User: The target is an HTH arsR-type domain-containing protein from Alphaproteobacteria.

Target sequence: MSAIGIPTSEFTRQAGEATRLLKVMANECRLLVLCYLAEAGELSVGELIDRVGLSQSALSQHLAKLREEGIVATRKDAQCVFYRVCDPKAEQVLVLLHQIFCPELGNTSARELESGENA

Starting minibinder: MSVKELFKELLREKGFSEEQIKALEEPYDEAAEGFPDDPELAMALFFLAMAANGIFKGKEEKMKFFREMFKRIKERRS

Here is the predicted structure of the unmutated complex.
């Protein structure tokens, strides 16, 4: 498939959604946070601080942006707040990223990129 | 060649028009600012986001494209 068979208006919408996703994910700190959440499923703020190496205030600002954009969701249990990735498109990006850069690590649950061949 | 020019070259190979490529330059520049020391990661993330939004069709063609892109990224880093 050498050409894109998408009408101009549909391309603009799809590219805009991709751009929105990128504006949130194309940040070293936020991408790292998302990778840890995707691998663990769910992490508290304290667990994220330990992994990412950011100050609590810096991490809070990144988490607030991720939550505001609908990329992560929270769950409260007593005085602990837990984060998980909830946006299906962000999850797809994270799965694809792992498959391309870390194909031998056993994170192979790709839905749309899974082929009948070894990759 | 810069990573931005590689990004545009890969778009041309995939059949994007020059008008579509021009529309993607500003979003690309913004994404690259998020990874100042790793522009190849910014490019890869951009193509992955496009794939997640349905711009690429066909499982085998999608995987073939990403394998080729990754190969070119590795060649640039060596």

Advisor: All structures and binding effects discussed here are computed, not measured.

User: What does changing the binder's asparagine 53 to alanine do?

Advisor: Predicted binding is much stronger. In helix 3, Asn53 lies against target Glu17 and Ala18 and hydrogen-bonds to Lys89. Alanine trades Lys89 for target Gln14, which also gains a hydrogen bond from the backbone of binder Gly54. The smaller side chain may let the helix end settle closer. This variant becomes the parent sequence.

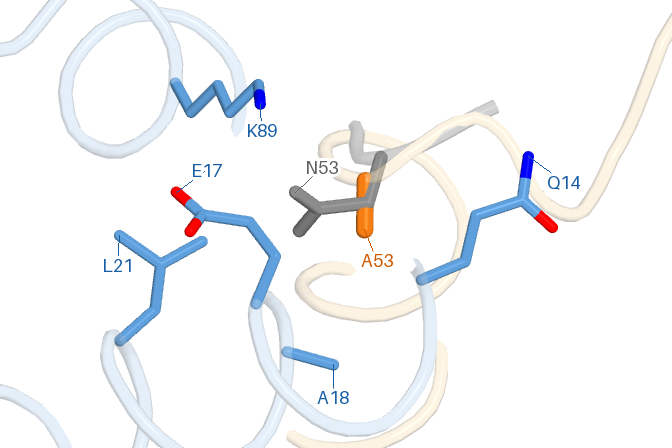
Asparagine 53 (gray) to alanine (orange), with target Gln14, Glu17, Ala18 and Lys89 in blue. Throughout, dashed lines are the polar contacts of just the one model drawn; the discussion ignores those that don't recur across predictions.

User: And leucine 45 to phenylalanine?

Advisor: It ranks far worse. Leu45, in helix 3, rests on target Leu22, Met25 and Ala26, while the variant cannot be placed reliably on the target. The ring may be too bulky here.

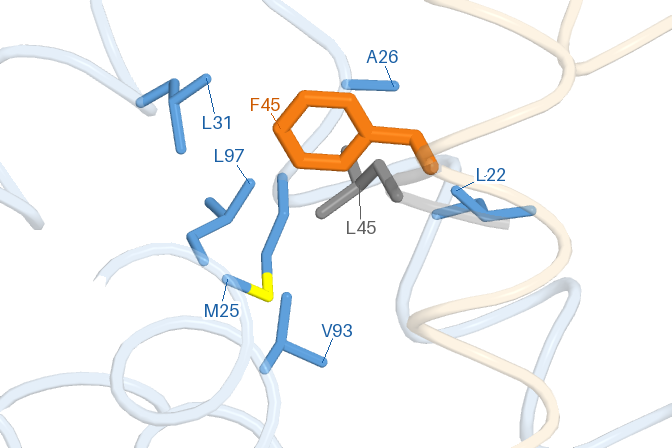
Leucine 45 to phenylalanine, beside target Leu22, Met25 and Ala26.

User: What about serine 17 to methionine with alanine 53 to histidine?

Advisor: The pair is expected to hurt greatly. Loop residue Ser17 only grazes target Ala3, whereas Ala53 fits against target Gln14, Glu17 and Ala18. No dependable binding arrangement emerges afterward. Crowding by histidine is plausible, but neither replacement is tested alone.

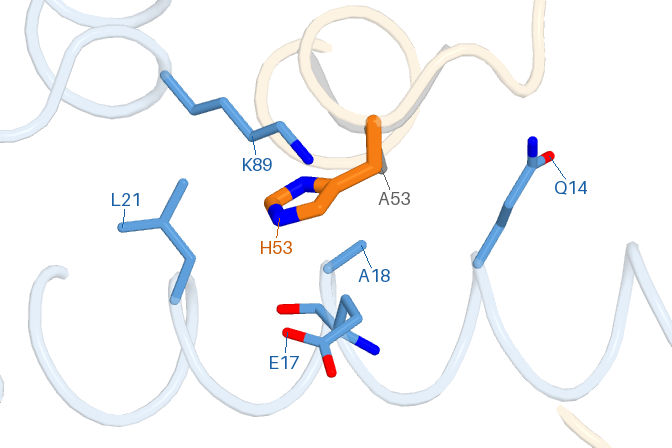
Alanine 53 to histidine, near target Gln14, Glu17 and Ala18.

User: How does methionine 50 to tryptophan fare?

Advisor: It comes out behind in the prediction. Met50, in helix 3, brushes target Ala18. Tryptophan reaches target Phe11, but binder Leu45 and Phe46 lose target Met25 and Leu22 respectively, suggesting that the ring shifts the helix.

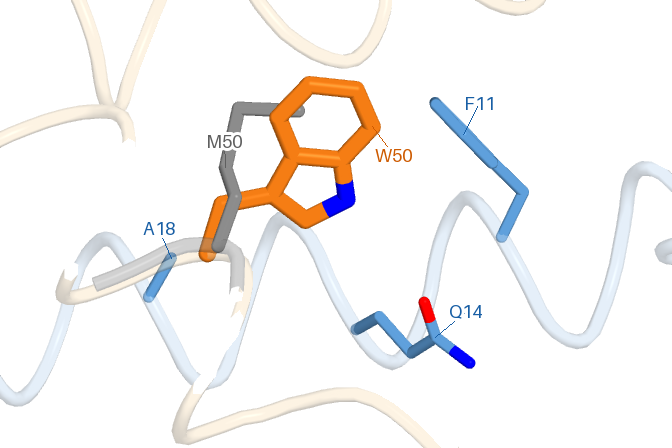
Methionine 50 to tryptophan, with target Phe11, Gln14 and Ala18.

User: Next, leucine 48 to proline with glycine 54 to alanine?

Advisor: Predicted binding is far weaker, with no trustworthy placement. In the parent sequence, Leu48 meets target Leu96 and Leu97, and Gly54 bonds to target Gln14. Proline could break helix 3, or alanine could strain the following loop.

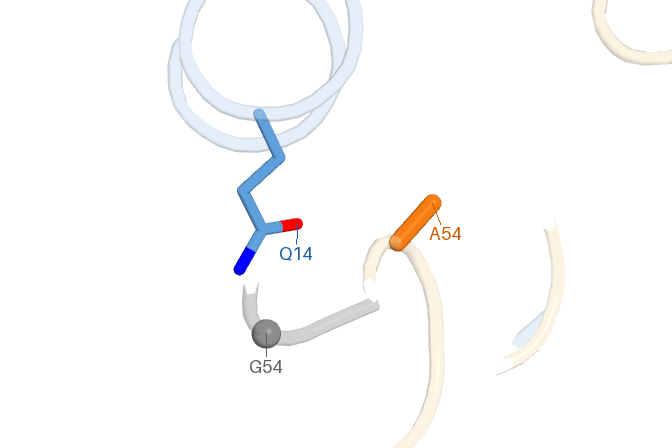
Glycine 54 to alanine near target Gln14, with the variant overlaid on the parent sequence's pose.

User: What happens with proline 27 to glutamate?

Advisor: This is expected to be a much weaker binder. Pro27, in helix 2, only skims target Thr19, yet the variant has no clear binding position. That faint contact does not explain the loss.

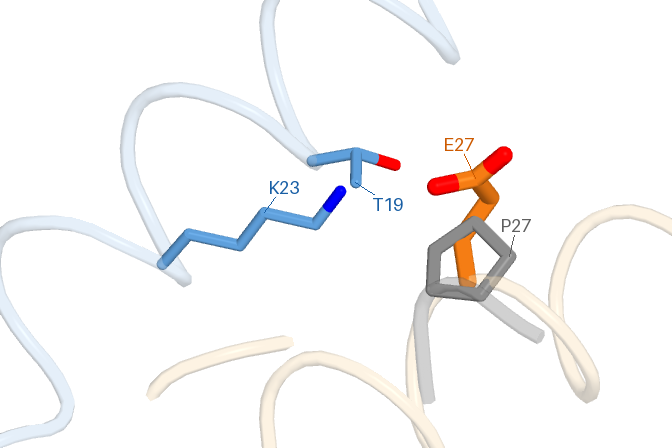
Proline 27 to glutamate, near target Thr19 and Lys23.

User: And alanine 49 to asparagine with lysine 57 to proline?

Advisor: Together they rank far worse. Ala49, in helix 3, nestles among target Ala18, Leu21 and Leu22. Asparagine loses Ala18, and binder Ala53 loses target Gln14 and Glu17. A polar amide probably suits this nonpolar patch poorly. Position 57 has no lasting target contact either way, though proline could distort its loop.

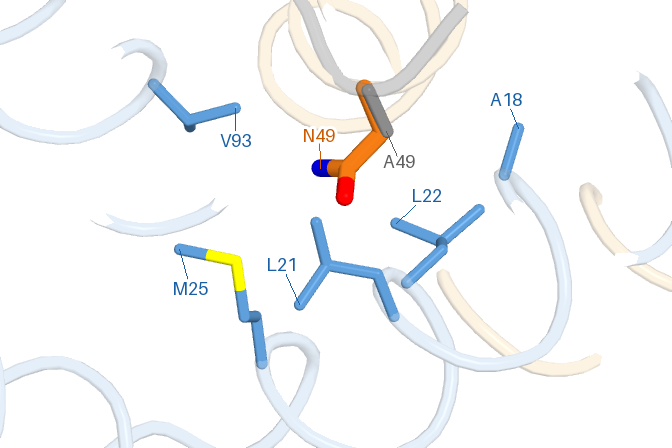
Alanine 49 to asparagine, among target Ala18, Leu21 and Leu22.

User: How about phenylalanine 46 to leucine with leucine 48 to alanine?

Advisor: This round comes out ahead in the prediction. Leu46 retains little of phenylalanine's contact with target Leu22, while Ala48 keeps target Leu96 and Leu97 and adds Val93. Binder helix 2 gains contacts with target Phe11, Ala18 and Thr19. A slimmer helix 3 may seat the binder better, though the credit cannot be divided. Both replacements enter the parent sequence.

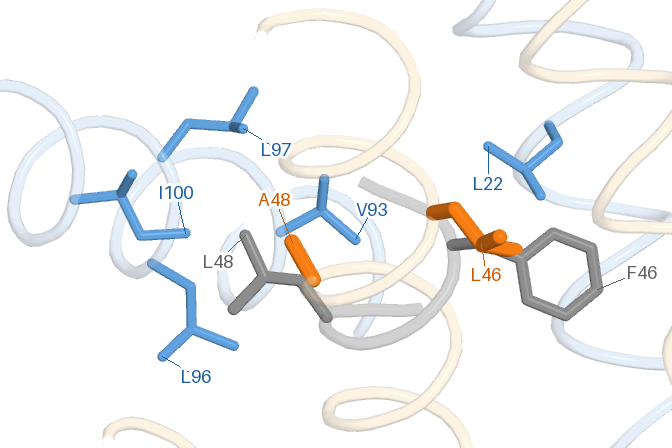
Phenylalanine 46 to leucine and leucine 48 to alanine, with target Leu22, Val93, Leu96 and Leu97.

User: What does isoleucine 21 to valine do?

Advisor: It ranks about the same. Neither side chain steadily engages the target from this helix 2 position, although binder Leu24 picks up target Ala15. Isoleucine stays.

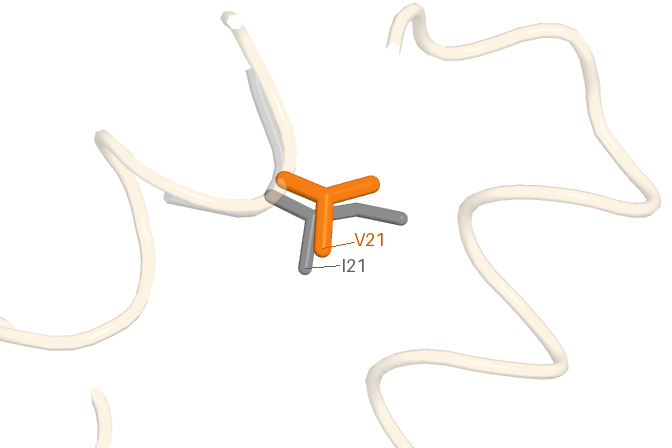
Isoleucine 21 to valine, with no target residue close enough to show.

User: And glutamate 19 to glutamine?

Advisor: Predicted binding is essentially unchanged. Either residue just brushes target Thr8 from helix 2, so the charge seems unimportant. The parent sequence keeps glutamate.

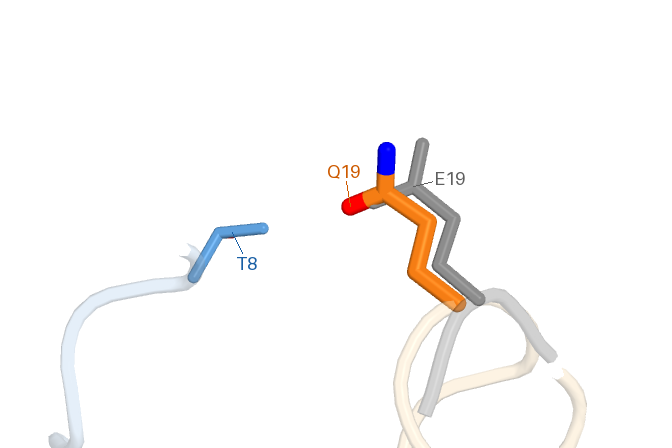
Glutamate 19 to glutamine, near target Thr8.

User: What about proline 27 to tryptophan?

Advisor: It is expected to hurt badly. Pro27 now sits against target Ala18. Tryptophan adds target Ala15 and Leu22 and a hydrogen bond to Thr19, but binder Phe16, Glu26 and Ala31 lose their respective contacts with target Phe11, Thr19 and Leu22. The ring apparently gains its contacts at the expense of the wider fit.

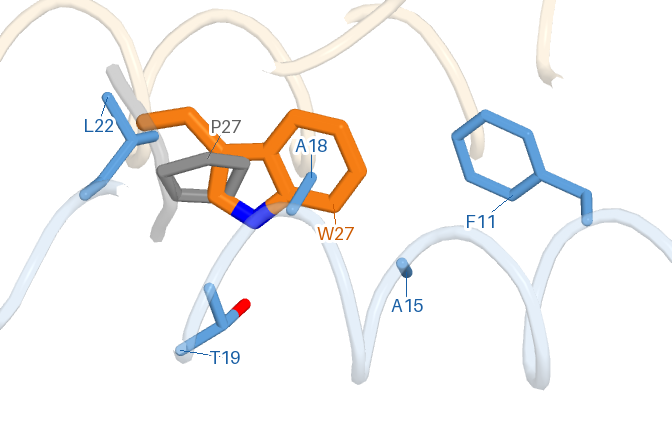
Proline 27 to tryptophan, against target Ala15, Ala18, Thr19 and Leu22.

User: How do leucine 45 to methionine and alanine 48 to isoleucine fare together?

Advisor: The variant ranks worse. Met45 keeps target Leu97 but exchanges Leu22 and Ala26 for Met25, Leu31 and Val93. Ile48 adds target Ile100, which binder Ala44 loses. Either replacement might push helix 3 out of place.

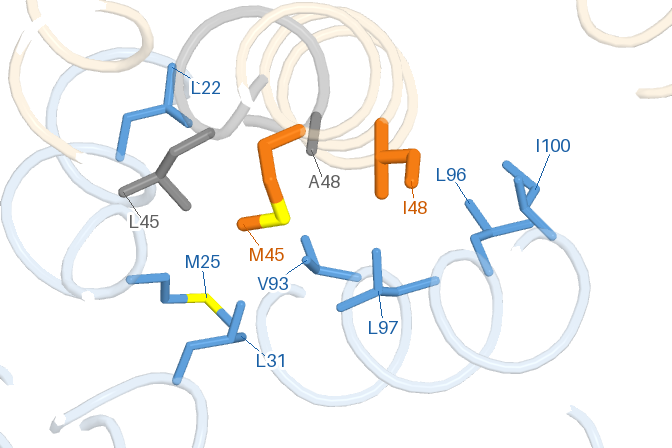
Leucine 45 to methionine and alanine 48 to isoleucine, with target Met25, Val93, Leu97 and Ile100.

User: And phenylalanine 16 to tryptophan?

Advisor: The prediction is about level. Both rings lie on target Phe11 from this loop position, and tryptophan's added reach to target Ala3 brings no evident benefit. Phenylalanine stays.

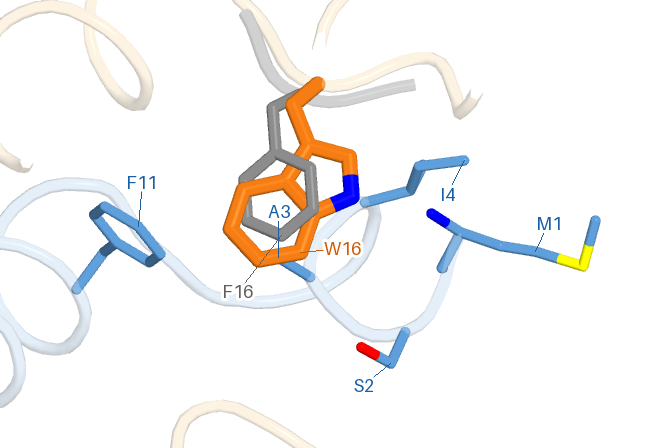
Phenylalanine 16 to tryptophan, beside target Ala3 and Phe11.

User: What about phenylalanine 66 to tryptophan?

Advisor: This replacement is expected to help, and it joins the parent sequence. Both rings meet target Ile100 from helix 4, and binder Leu45 loses target Leu97. The broader ring may cover Ile100 more fully, but the contacts alone do not explain the gain.

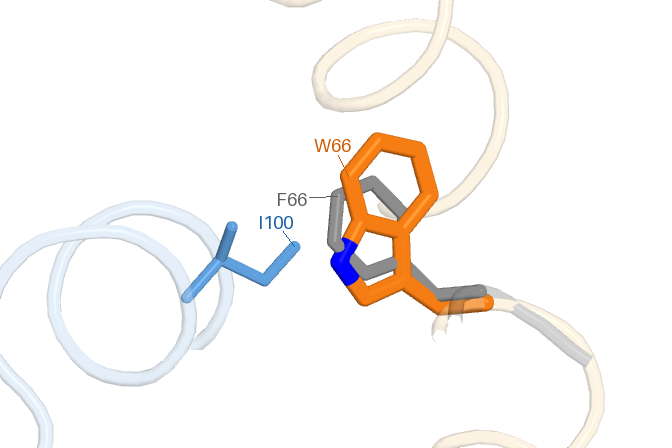
Phenylalanine 66 to tryptophan at target Ile100, with the earlier binder overlaid on the new pose.

User: Next, glutamate 26 to tyrosine with alanine 48 to tryptophan?

Advisor: Predicted binding is much weaker. In helix 2, Tyr26 keeps little of glutamate's contact with target Thr19. Trp48 holds target Val93 and Leu96 but loses Leu97, and the salt bridge from binder Glu30 to target Lys23 disappears. Excess bulk at 48 would fit earlier rounds, though tyrosine may contribute.

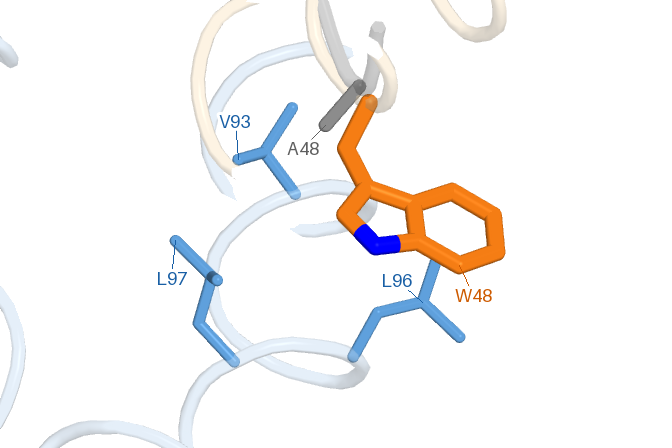
Alanine 48 to tryptophan, facing target Val93, Leu96 and Leu97.

User: And glutamate 19 to aspartate with phenylalanine 47 to arginine?

Advisor: The pair comes out behind in the prediction. Asp19 loses a marginal contact with target Thr8. Phe47, in helix 3, leans on target Ile100, which arginine hardly reaches and binder Trp66 also loses. Placing charge beside that nonpolar residue is a possible cause, though it is not isolated here.

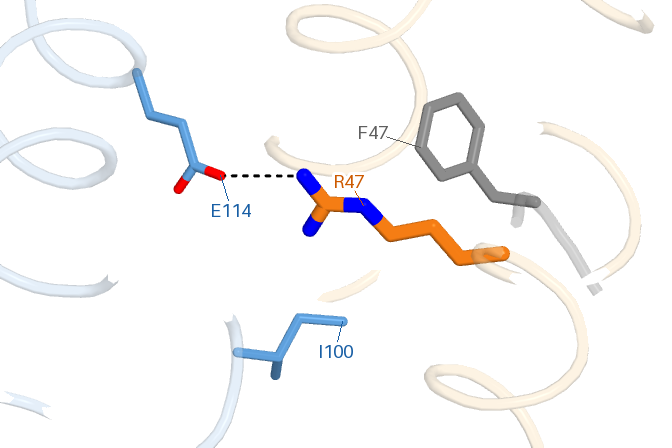
Phenylalanine 47 to arginine, with target Ile100 and Glu114.

User: What does lysine 62 to glycine do?

Advisor: The ranking hardly moves, so lysine stays. Its light contact from helix 4 with target Leu96 vanishes, and binder Phe47 loses target Ile100. Binder Lys59 now meets target Leu96, and binder Met63 meets target Gln99 and Ile100, perhaps compensating.

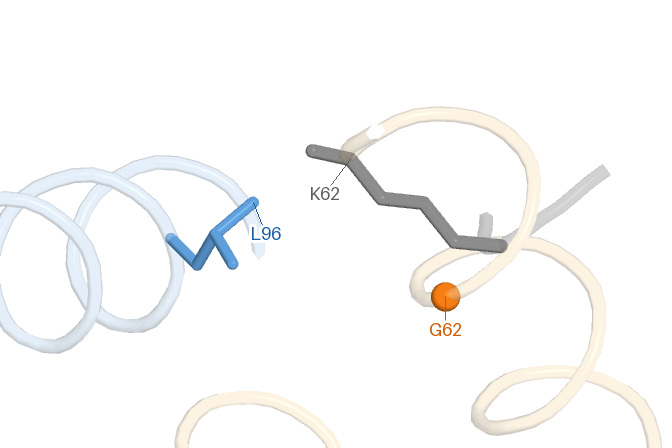
Lysine 62 to glycine, near target Leu96.

User: Which design ranks best overall?

Advisor: The one combining phenylalanine 46 to leucine, leucine 48 to alanine, asparagine 53 to alanine and phenylalanine 66 to tryptophan. It is expected to be a much stronger binder than the start, and its interface is predicted with confidence.

Its sequence: MSVKELFKELLREKGFSEEQIKALEEPYDEAAEGFPDDPELAMALLFAAMAAAGIFKGKEEKMKFWREMFKRIKERRS

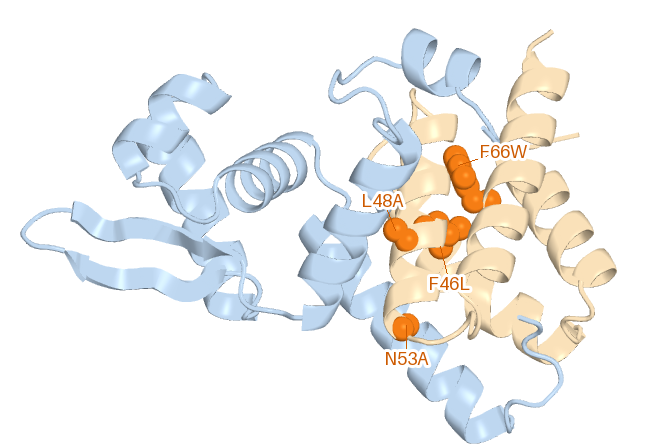
The whole complex, with the target pale blue, the binder pale orange and side chains that differ from the start as orange spheres.

User: What does this target want from a binder?

Advisor: The predictions favor a close, largely nonpolar fit, with small side chains along helix 3. Binder Ala48 faces target Val93, Leu96 and Leu97, Ala49 faces target Ala18, Leu21 and Leu22, and Ala53 faces target Gln14, Glu17 and Ala18. Leucine is favored at binder position 45, against target Leu22 and Ala26, and proline at 27, against target Ala18.

Aromatic rings surround this center: binder Phe16 on target Phe11, Phe35 on target Ala26 through Glu28 and Leu31, and binder Phe47 and Trp66 on target Ile100. The modelled polar links join binder Gln20 to the backbone of target Ala3, binder Glu30 to target Lys23, and the backbone of binder Gly54 to target Gln14.

The predictions disfavor large rings at binder positions 27, 45 and 50, glutamate at 27 and asparagine at 53. Paired replacements also argue, less firmly, against bulk or proline at 48, asparagine at 49, histidine at 53 and arginine at 47. Throughout, preserving the fit of the whole interface appears to matter more than extending one side chain's reach.